Fitting a small helical binder to an alpha-glucosidase domain

How can a small protein cover a surface that is both oily and polar? The target, an alpha-glucosidase C-terminal domain-containing protein from Jeotgalibaca porci, presents aliphatic side chains among tyrosines and charged groups. A binder must shield hydrocarbon from water without leaving polar atoms buried and unpaired. Every structure and binding outcome here comes from computer prediction, with nothing measured.

Target sequence: NVEKEIADGKIFPYYQKLIQLRKEMPLISDGSYKGILLDDKEVYAYVREKDGQRLLVLNHFYGTDYTLTLPEEYVDEAAEVVIGNYETACLQKEMTLRPYETVAFLLK

Starting binder sequence: SIALEIVERLIEIAEENPKVSKEMTSIAKRAYKEFKKNEDTADGQRLVKAIIFYLVFNGLDDDDLEKIAAQ

Here is the predicted structure of the unmutated complex.
Amino acid sequence: NVEKEIADGKIFPYYQKLIQLRKEMPLISDGSYKGILLDDKEVYAYVREKDGQRLLVLNHFYGTDYTLTLPEEYVDEAAEVVIGNYETACLQKEMTLRPYETVAFLLK
Amino acid sequence: SIALEIVERLIEIAEENPKVSKEMTSIAKRAYKEFKKNEDTADGQRLVKAIIFYLVFNGLDDDDLEKIAAQ
Repeated sequence: NVEKEIADGKIFPYYQKLIQLRKEMPLISDGSYKGILLDDKEVYAYVREKDGQRLLVLNHFYGTDYTLTLPEEYVDEAAEVVIGNYETACLQKEMTLRPYETVAFLLK
Repeated sequence: SIALEIVERLIEIAEENPKVSKEMTSIAKRAYKEFKKNEDTADGQRLVKAIIFYLVFNGLDDDDLEKIAAQ
């Protein structure tokens, strides 16, 4: 079963990558923390900041598409994706999070 | 599977860690049950990745992660 082989073969490397990123980027673990979109029931979002760099994290724990509007201060179409569980992602004012999408962006 | 073992261990550590919110631990446990039923689906894989992402990036600290690495 190709999907089963992908699950076993890709979950552990993904876990390893997350551990590596956390060790390489103090922003992820040591940055200040501010929850955003707090009135949204389907998304868990926050920003971490350290030394002038900001990490925006969006977590969607449901199996549907969900469209949200980012506060203008976090809109950055040139933001770099640090890691996400989909192949591509773009940070824009009207965002649609895909089923179970989680993604971290490095803002300017 | 290795994926199931990782998720189980992360949840155990999260349950013992007061820094991890009760609501997020509850979400993680629900996700584990769904993943266990759907391990070979794309949605199940994305859900597991979402939980691991959350716990590694934000819910667990370095001491918690060392417990997993030591096994």

The binder has 71 residues in four helices, and its third helix makes most of the contacts. All substitutions are in the binder. Each mutant is made from the running best, initially the starting sequence, and compared with it.

1. What does V56I do, where the binder's Val56 rests against target Tyr15, Leu18 and Ile19 and hydrogen-bonds through its backbone to Arg22? The modelled interface improves, and this mutant becomes the running best. Isoleucine keeps those contacts and also lies against Arg22, so its extra carbon probably fills the hydrophobic patch more fully.

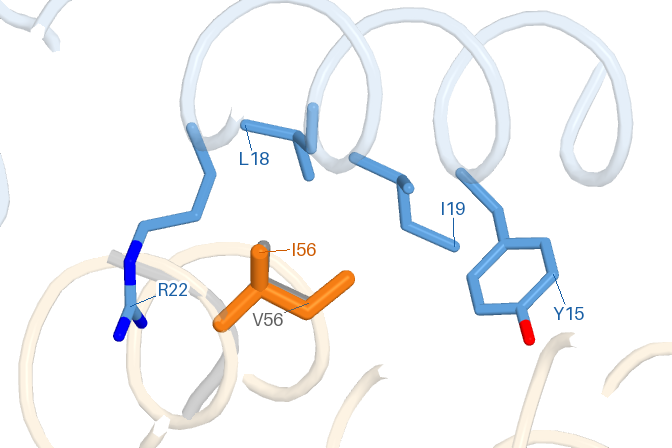
V56I beside target Tyr15, Leu18, Ile19 and Arg22, with the old side chain gray, the new one orange and target residues blue. Each close-up shows one of several predicted models, with close polar atoms joined by dashes; a bond that most other predictions lack is treated as absent in the text.

2. What follows from N58G, which removes a third-helix side chain touching target Tyr44 and Tyr46? Predicted affinity is about the same, so the running best stays. Glycine only grazes Tyr46, but the backbone of binder Phe57 gains hydrogen bonds to target Tyr46 and Arg48, which may offset the loss.

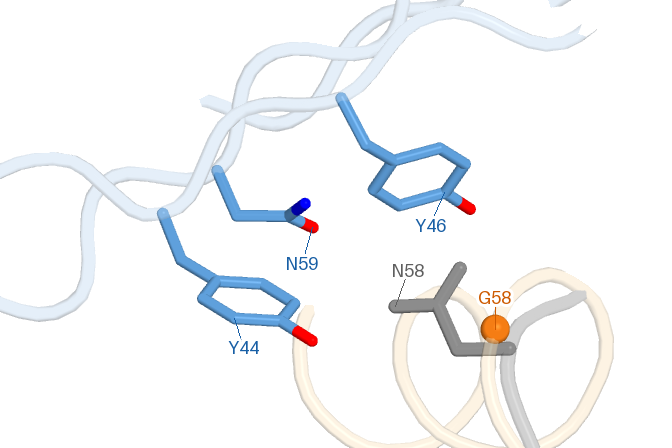
N58G with target Tyr44, Tyr46 and Asn59.

3. How do K49R, I52D, L60H and D62E fare together? In the third helix, Lys49 touches target Ile11, Tyr14 and Asn85, and Ile52 touches Tyr15 and Leu18. Farther along, Leu60 makes a backbone hydrogen bond and Asp62 a salt bridge to target Arg22. The modelled interface deteriorates sharply. Arginine keeps the lysine's partners, but the other new residues hardly reach the target. A carboxylate facing hydrocarbon and the lost bonds to Arg22 are both plausible causes.

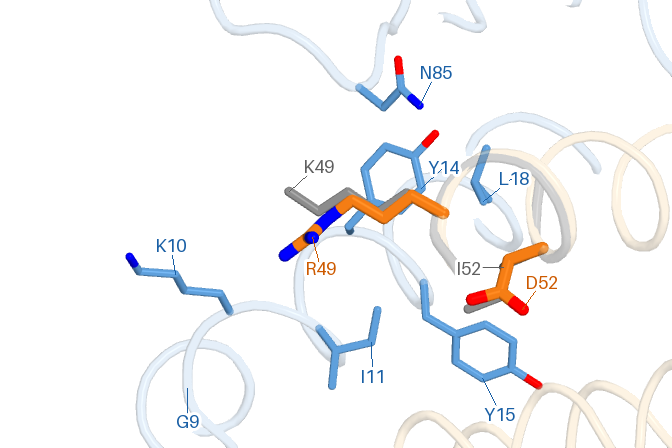
K49R and I52D near target Ile11, Tyr14, Tyr15, Leu18 and Asn85.

4. What about D43K, F53M, I56V and I68V? Asp43 touches target Tyr100; Phe53 sits among Leu18, Val57, Ile83, Thr102, Val103 and Ala104; Ile56 covers the Leu18 patch; and Ile68 brushes Tyr15 and Ile19. The predicted effect is neutral, and nothing is kept. Met53 preserves most of the ring's contacts, Val56 loses Ile19, and Lys43 bonds to the backbone of target Gly63. Gains and losses may cancel.

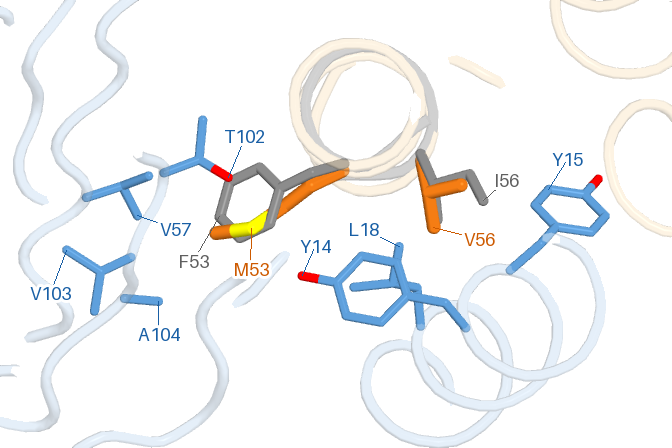
F53M and I56V among target Tyr15, Leu18, Val57, Thr102 and Ala104.

5. What happens with I52R, D62E, L65R and Q71L? Ile52 lies on target Tyr15 and Leu18, Asp62 and Leu65 in the fourth helix meet Arg22, and Gln71 has no lasting partner. This is a much poorer predicted binder. Arg52 loses Leu18, Glu62 loses the salt bridge, Arg65 shifts to Tyr15 and Ile19, and Leu71 stays out of contact. As in mutant 3, a charge at 52 accompanies D62E, so their effects cannot be separated.

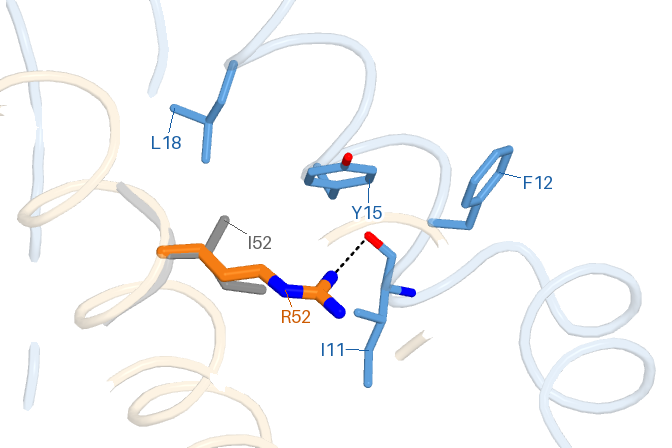
I52R with target Ile11, Phe12, Tyr15 and Leu18.

6. What does F57W do in the pocket where the binder's Phe57 meets target Leu18, Leu21, Ile28 and Ile83? Predicted affinity holds steady, and phenylalanine stays. Tryptophan also reaches target Val57 and Ala104 and hydrogen-bonds to the backbone of Leu18, while some contacts elsewhere lapse. The pocket appears to accept a larger ring without rewarding it.

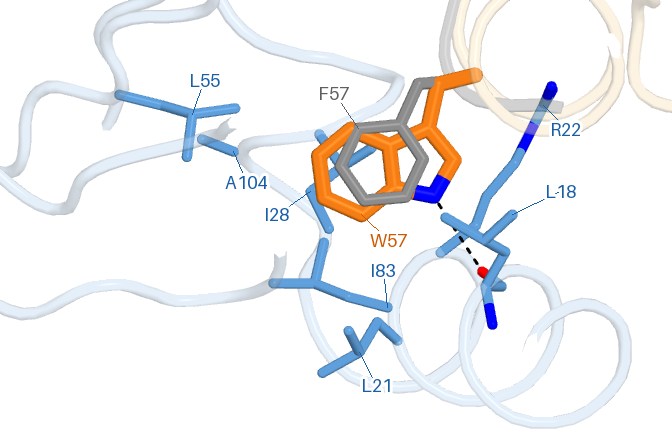
F57W among target Leu18, Leu21, Ile28, Ile83 and Ala104.

7. And F53Q, which puts an amide where the binder's ring touches target Leu18, Val57, Ile83 and Thr102 through Ala104? The predicted effect is positive, giving a new running best. Glutamine retains only Leu18 and Thr102, but hydrogen-bonds to the threonine, and the binder's second helix gains contact with target Tyr44. A satisfied polar group, or the accompanying shift, may be worth more than the lost packing.

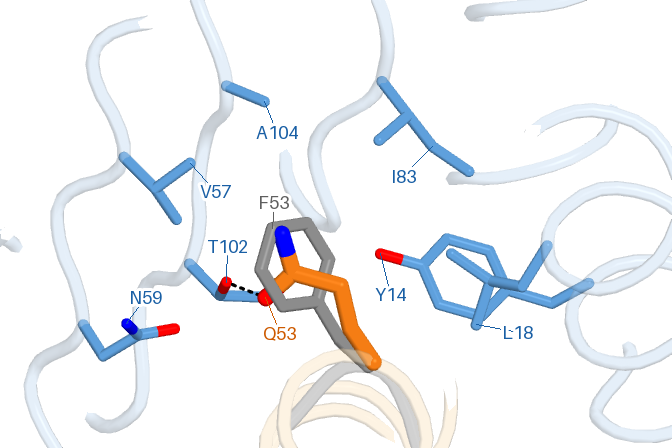
F53Q with target Tyr14, Leu18, Ile83 and Thr102.

8. What comes of I2K, E34D, F57L and L65K? Ile2 touches target Phe12, Glu34 currently has no regular partner, Phe57 contacts Leu18, Leu21 and Ile28, and Leu65 rests on Ile19, Arg22 and Lys23. Predicted affinity decreases greatly. Lys2 still touches Phe12 and Asp34 remains unpaired, but Leu57 loses Leu21 and Lys65 brings positive charge beside Arg22. An underfilled pocket and repulsion could each contribute.

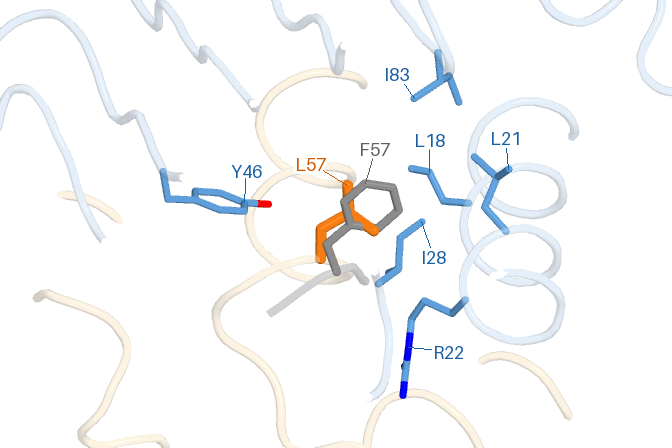
F57L with target Leu18, Leu21, Ile28 and Ile83.

9. How does the binder respond to I2A, I6L, S21N and N58G? In the first helix, Ile2 touches target Phe12, and Ile6 both Phe12 and Tyr15. Ser21 lies in a loop without a steady contact, and Asn58 now hydrogen-bonds to target Tyr46 and Arg48. The mutant is a better predicted binder, and all four substitutions carry forward. Ala2 and Leu6 keep the same partners, Asn21 finds none, and the Gly58 backbone bonds to Tyr46. Binder Met24 moves onto target Tyr33 and Tyr46, perhaps using the freed space, though N58G alone was neutral earlier.

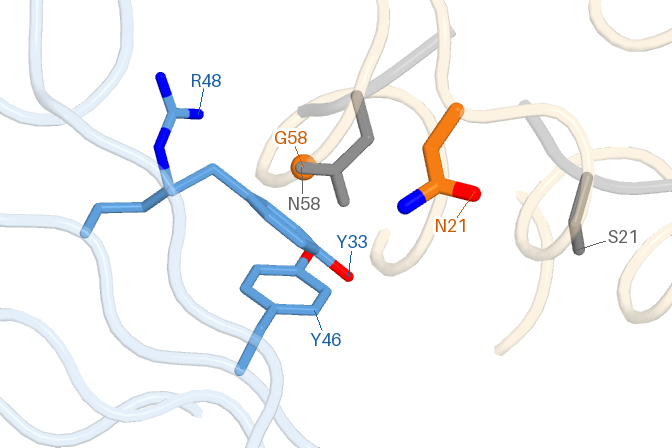
N58G and S21N with target Tyr33, Tyr46 and Arg48.

10. What should we expect of L10M, Q45E, A50N and Y54M? Leu10 has no steady contact, Gln45 touches target Ile11, Ala50 touches Phe61 and Thr102, and Tyr54 lies against Tyr44, Tyr46, Asn59 and Phe61. The modelled interface improves, making this the running best. Met10 reaches target Tyr15, Glu45 moves to Lys10, and Met54 keeps most of the tyrosine's partners. Asn50 hydrogen-bonds to the backbone of target His60, Tyr100 and Glu101. Pairing those backbone groups is an attractive explanation, but no mutant isolates it.

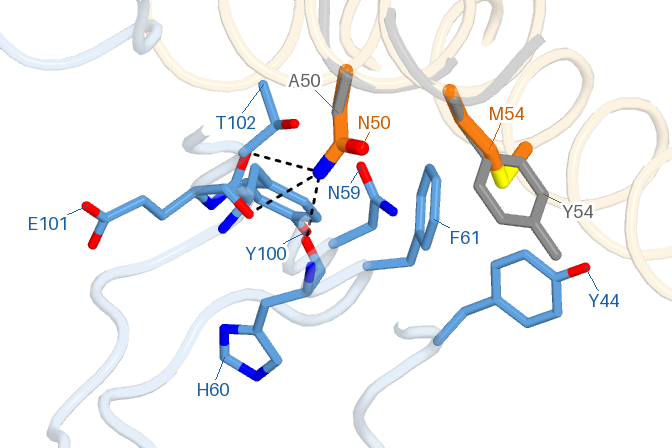
A50N and Y54M with target Tyr44, His60, Phe61, Tyr100 and Glu101.

11. What does L47E change, given that the binder's Leu47 leans on target Tyr100? Predicted affinity hardly moves, and leucine is retained. Glutamate touches the same ring, probably through its methylene groups, which suggests a contact open enough to leave the charge in water.

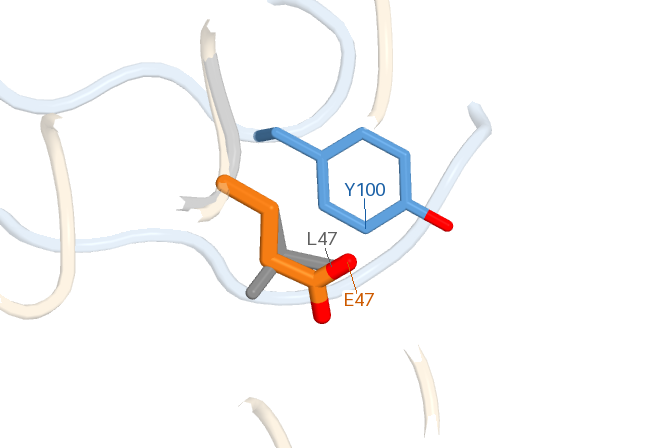
L47E beside target Tyr100.

12. What is the effect of the aromatic set S1W, I52W, G58W and L60Y? Ser1 has no fixed partner, Ile52 touches target Tyr15 and Leu18, and the backbones of Gly58 and Leu60 bond to Tyr46 and Arg22 respectively. The predicted effect is strongly negative. Trp1 skims target Asp8 and Tyr60 keeps its bond, but Trp52 trades Leu18 for Ile11 and Phe12, and Trp58 meets Tyr33 without the Tyr46 bond. The rings may be too bulky for the helix to seat as before.

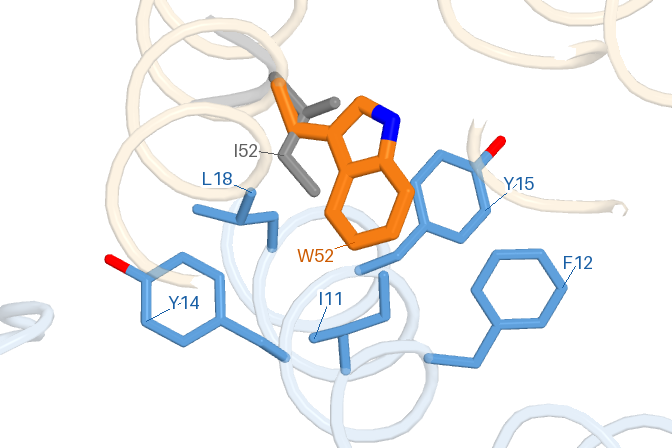
I52W with target Ile11, Phe12, Tyr15 and Leu18.

13. Where do L6M, R46K, Q53S and L60N lead? Leu6 touches target Tyr15, Arg46 meets Asn85 and Tyr86, Gln53 hydrogen-bonds to Tyr14 and Thr102, and the Leu60 backbone bonds to Arg22. Predicted affinity decreases steeply. Most contacts survive, but Ser53 loses the Thr102 bond, and binder Asp63 replaces Asp62 as the salt-bridge partner of Arg22. Serine may be too short, although the contacts do not fully explain so large a drop.

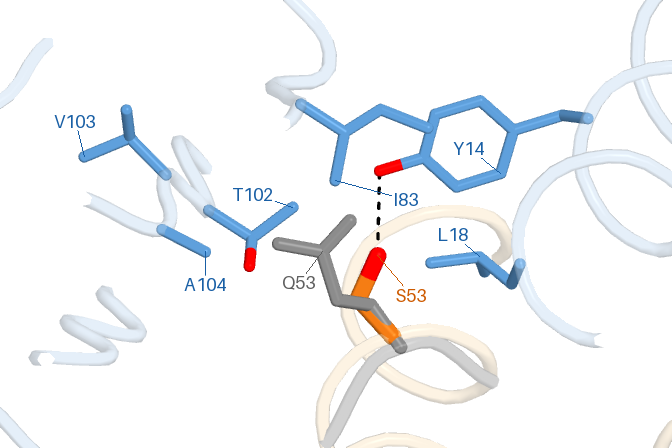
Q53S with target Tyr14, Leu18 and Thr102.

14. What does the charge reversal E34K do in the second helix, where Glu34 now hydrogen-bonds to target Tyr100? The modelled interface is comparable, so glutamate remains. Lysine bonds to the backbone of target Phe61 instead, apparently an even exchange.

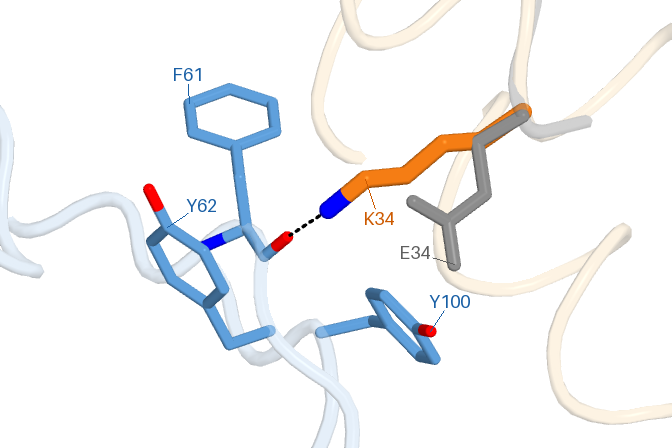
E34K near target Phe61, Tyr62 and Tyr100.

15. How do I51T, F57N, G58D and L65M turn out? Ile51 grazes target Phe61, Phe57 fills the pocket around Leu18, Ile28 and Ile83, Gly58 bonds to Tyr46, and Leu65 touches Ile19 and Arg22. The result is a far poorer predicted binder. Thr51 changes little, Met65 loses Ile19, and Asp58 takes over the contacts of binder Met24 with target Tyr33 and Tyr46. Asn57 keeps only a backbone bond to Arg48, making the emptied pocket a likely contributor.

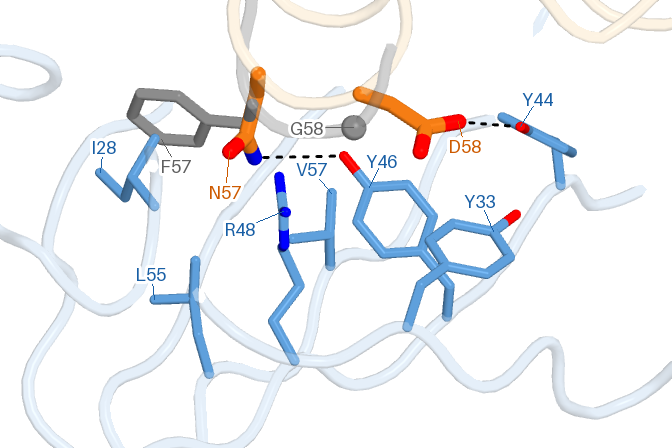
F57N and G58D with target Ile28, Tyr33, Tyr44, Tyr46 and Arg48.

16. What results from A2E, E23K, E34P and G58A? Ala2 is barely in contact with target Asp8, Glu23 touches Tyr44, Glu34 bonds to Tyr100, and Gly58 to Tyr46. The modelled interface deteriorates. Lys23 keeps Tyr44, but Glu2 puts a like charge near Asp8, and Pro34 loses contact and may distort its helix. Ala58 touches target Tyr33 and Tyr46 while binder Met24 leaves them, hinting at competition for space.

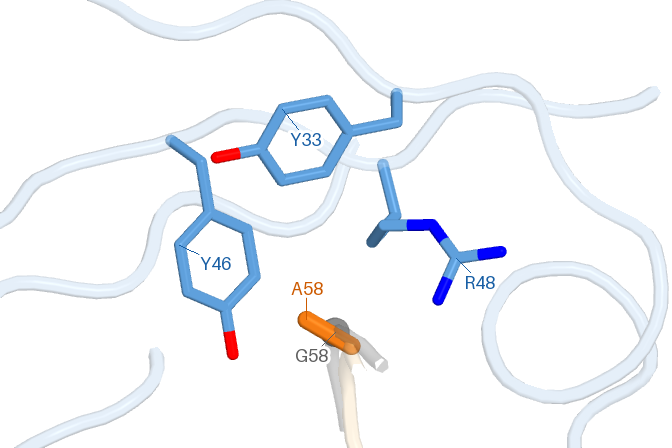
A close-up of G58A with target Tyr33, Tyr46 and Arg48.

17. What do E45T, L60Y, D61G and D62G do? Glu45 touches target Lys10, while Arg22 receives a backbone bond from Leu60, a glancing contact from Asp61 and a salt bridge from Asp62. The predicted effect is negative. Thr45 moves to target Ile11 and Tyr60 keeps the backbone bond, but the salt bridge disappears. That loss, or the flexibility of consecutive glycines, may be responsible.

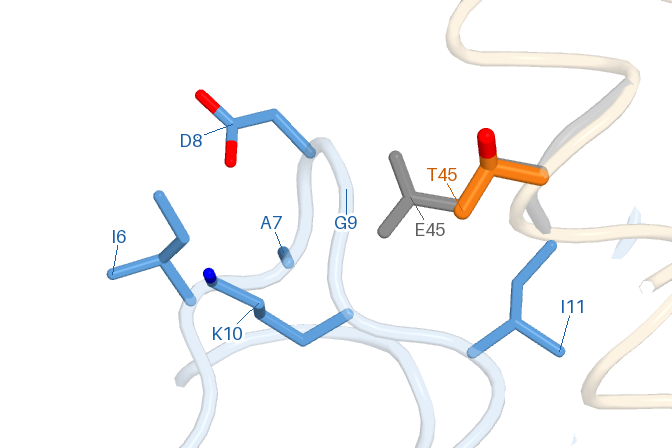
E45T with target Asp8, Lys10 and Ile11.

The best design overall is mutant 10, which carries I2A, I6L, L10M, S21N, Q45E, A50N, F53Q, Y54M, V56I and N58G. It is a far better predicted binder than the start, and its interface is modelled with confidence.

Final binder sequence: SAALELVERMIEIAEENPKVNKEMTSIAKRAYKEFKKNEDTADGERLVKNIIQMLIFGGLDDDDLEKIAAQ

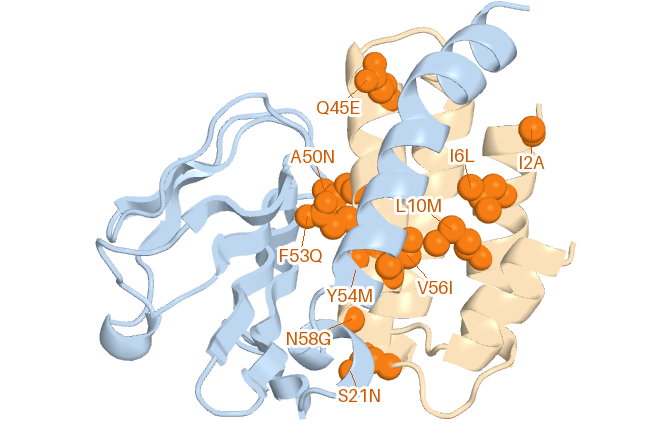
The whole final complex, with the target pale blue, the binder pale orange and side chains that differ from the start as orange spheres.

What, then, does this target want? The predictions favor a third helix with branched hydrophobic residues at 52 and 56 against target Tyr15 and Leu18, and an aromatic ring at 57 in the pocket by Leu21, Ile28 and Ile83. Alongside these they favor amides: glutamine at 53 for target Tyr14 and Thr102 and, less certainly, asparagine at 50 for the target's backbone. Glycine at 58 appears to leave room for binder Met24, and Asp62 pairs with target Arg22. Binder positions 34 and 47 tolerate changes of charge.

The predictions disfavor charge or bulk at 52, smaller side chains at 57, crowding at 58, like charges near target Asp8 or Arg22, and loss of the Asp62 salt bridge. These warnings all come from mutants with several substitutions, so each remains an inference.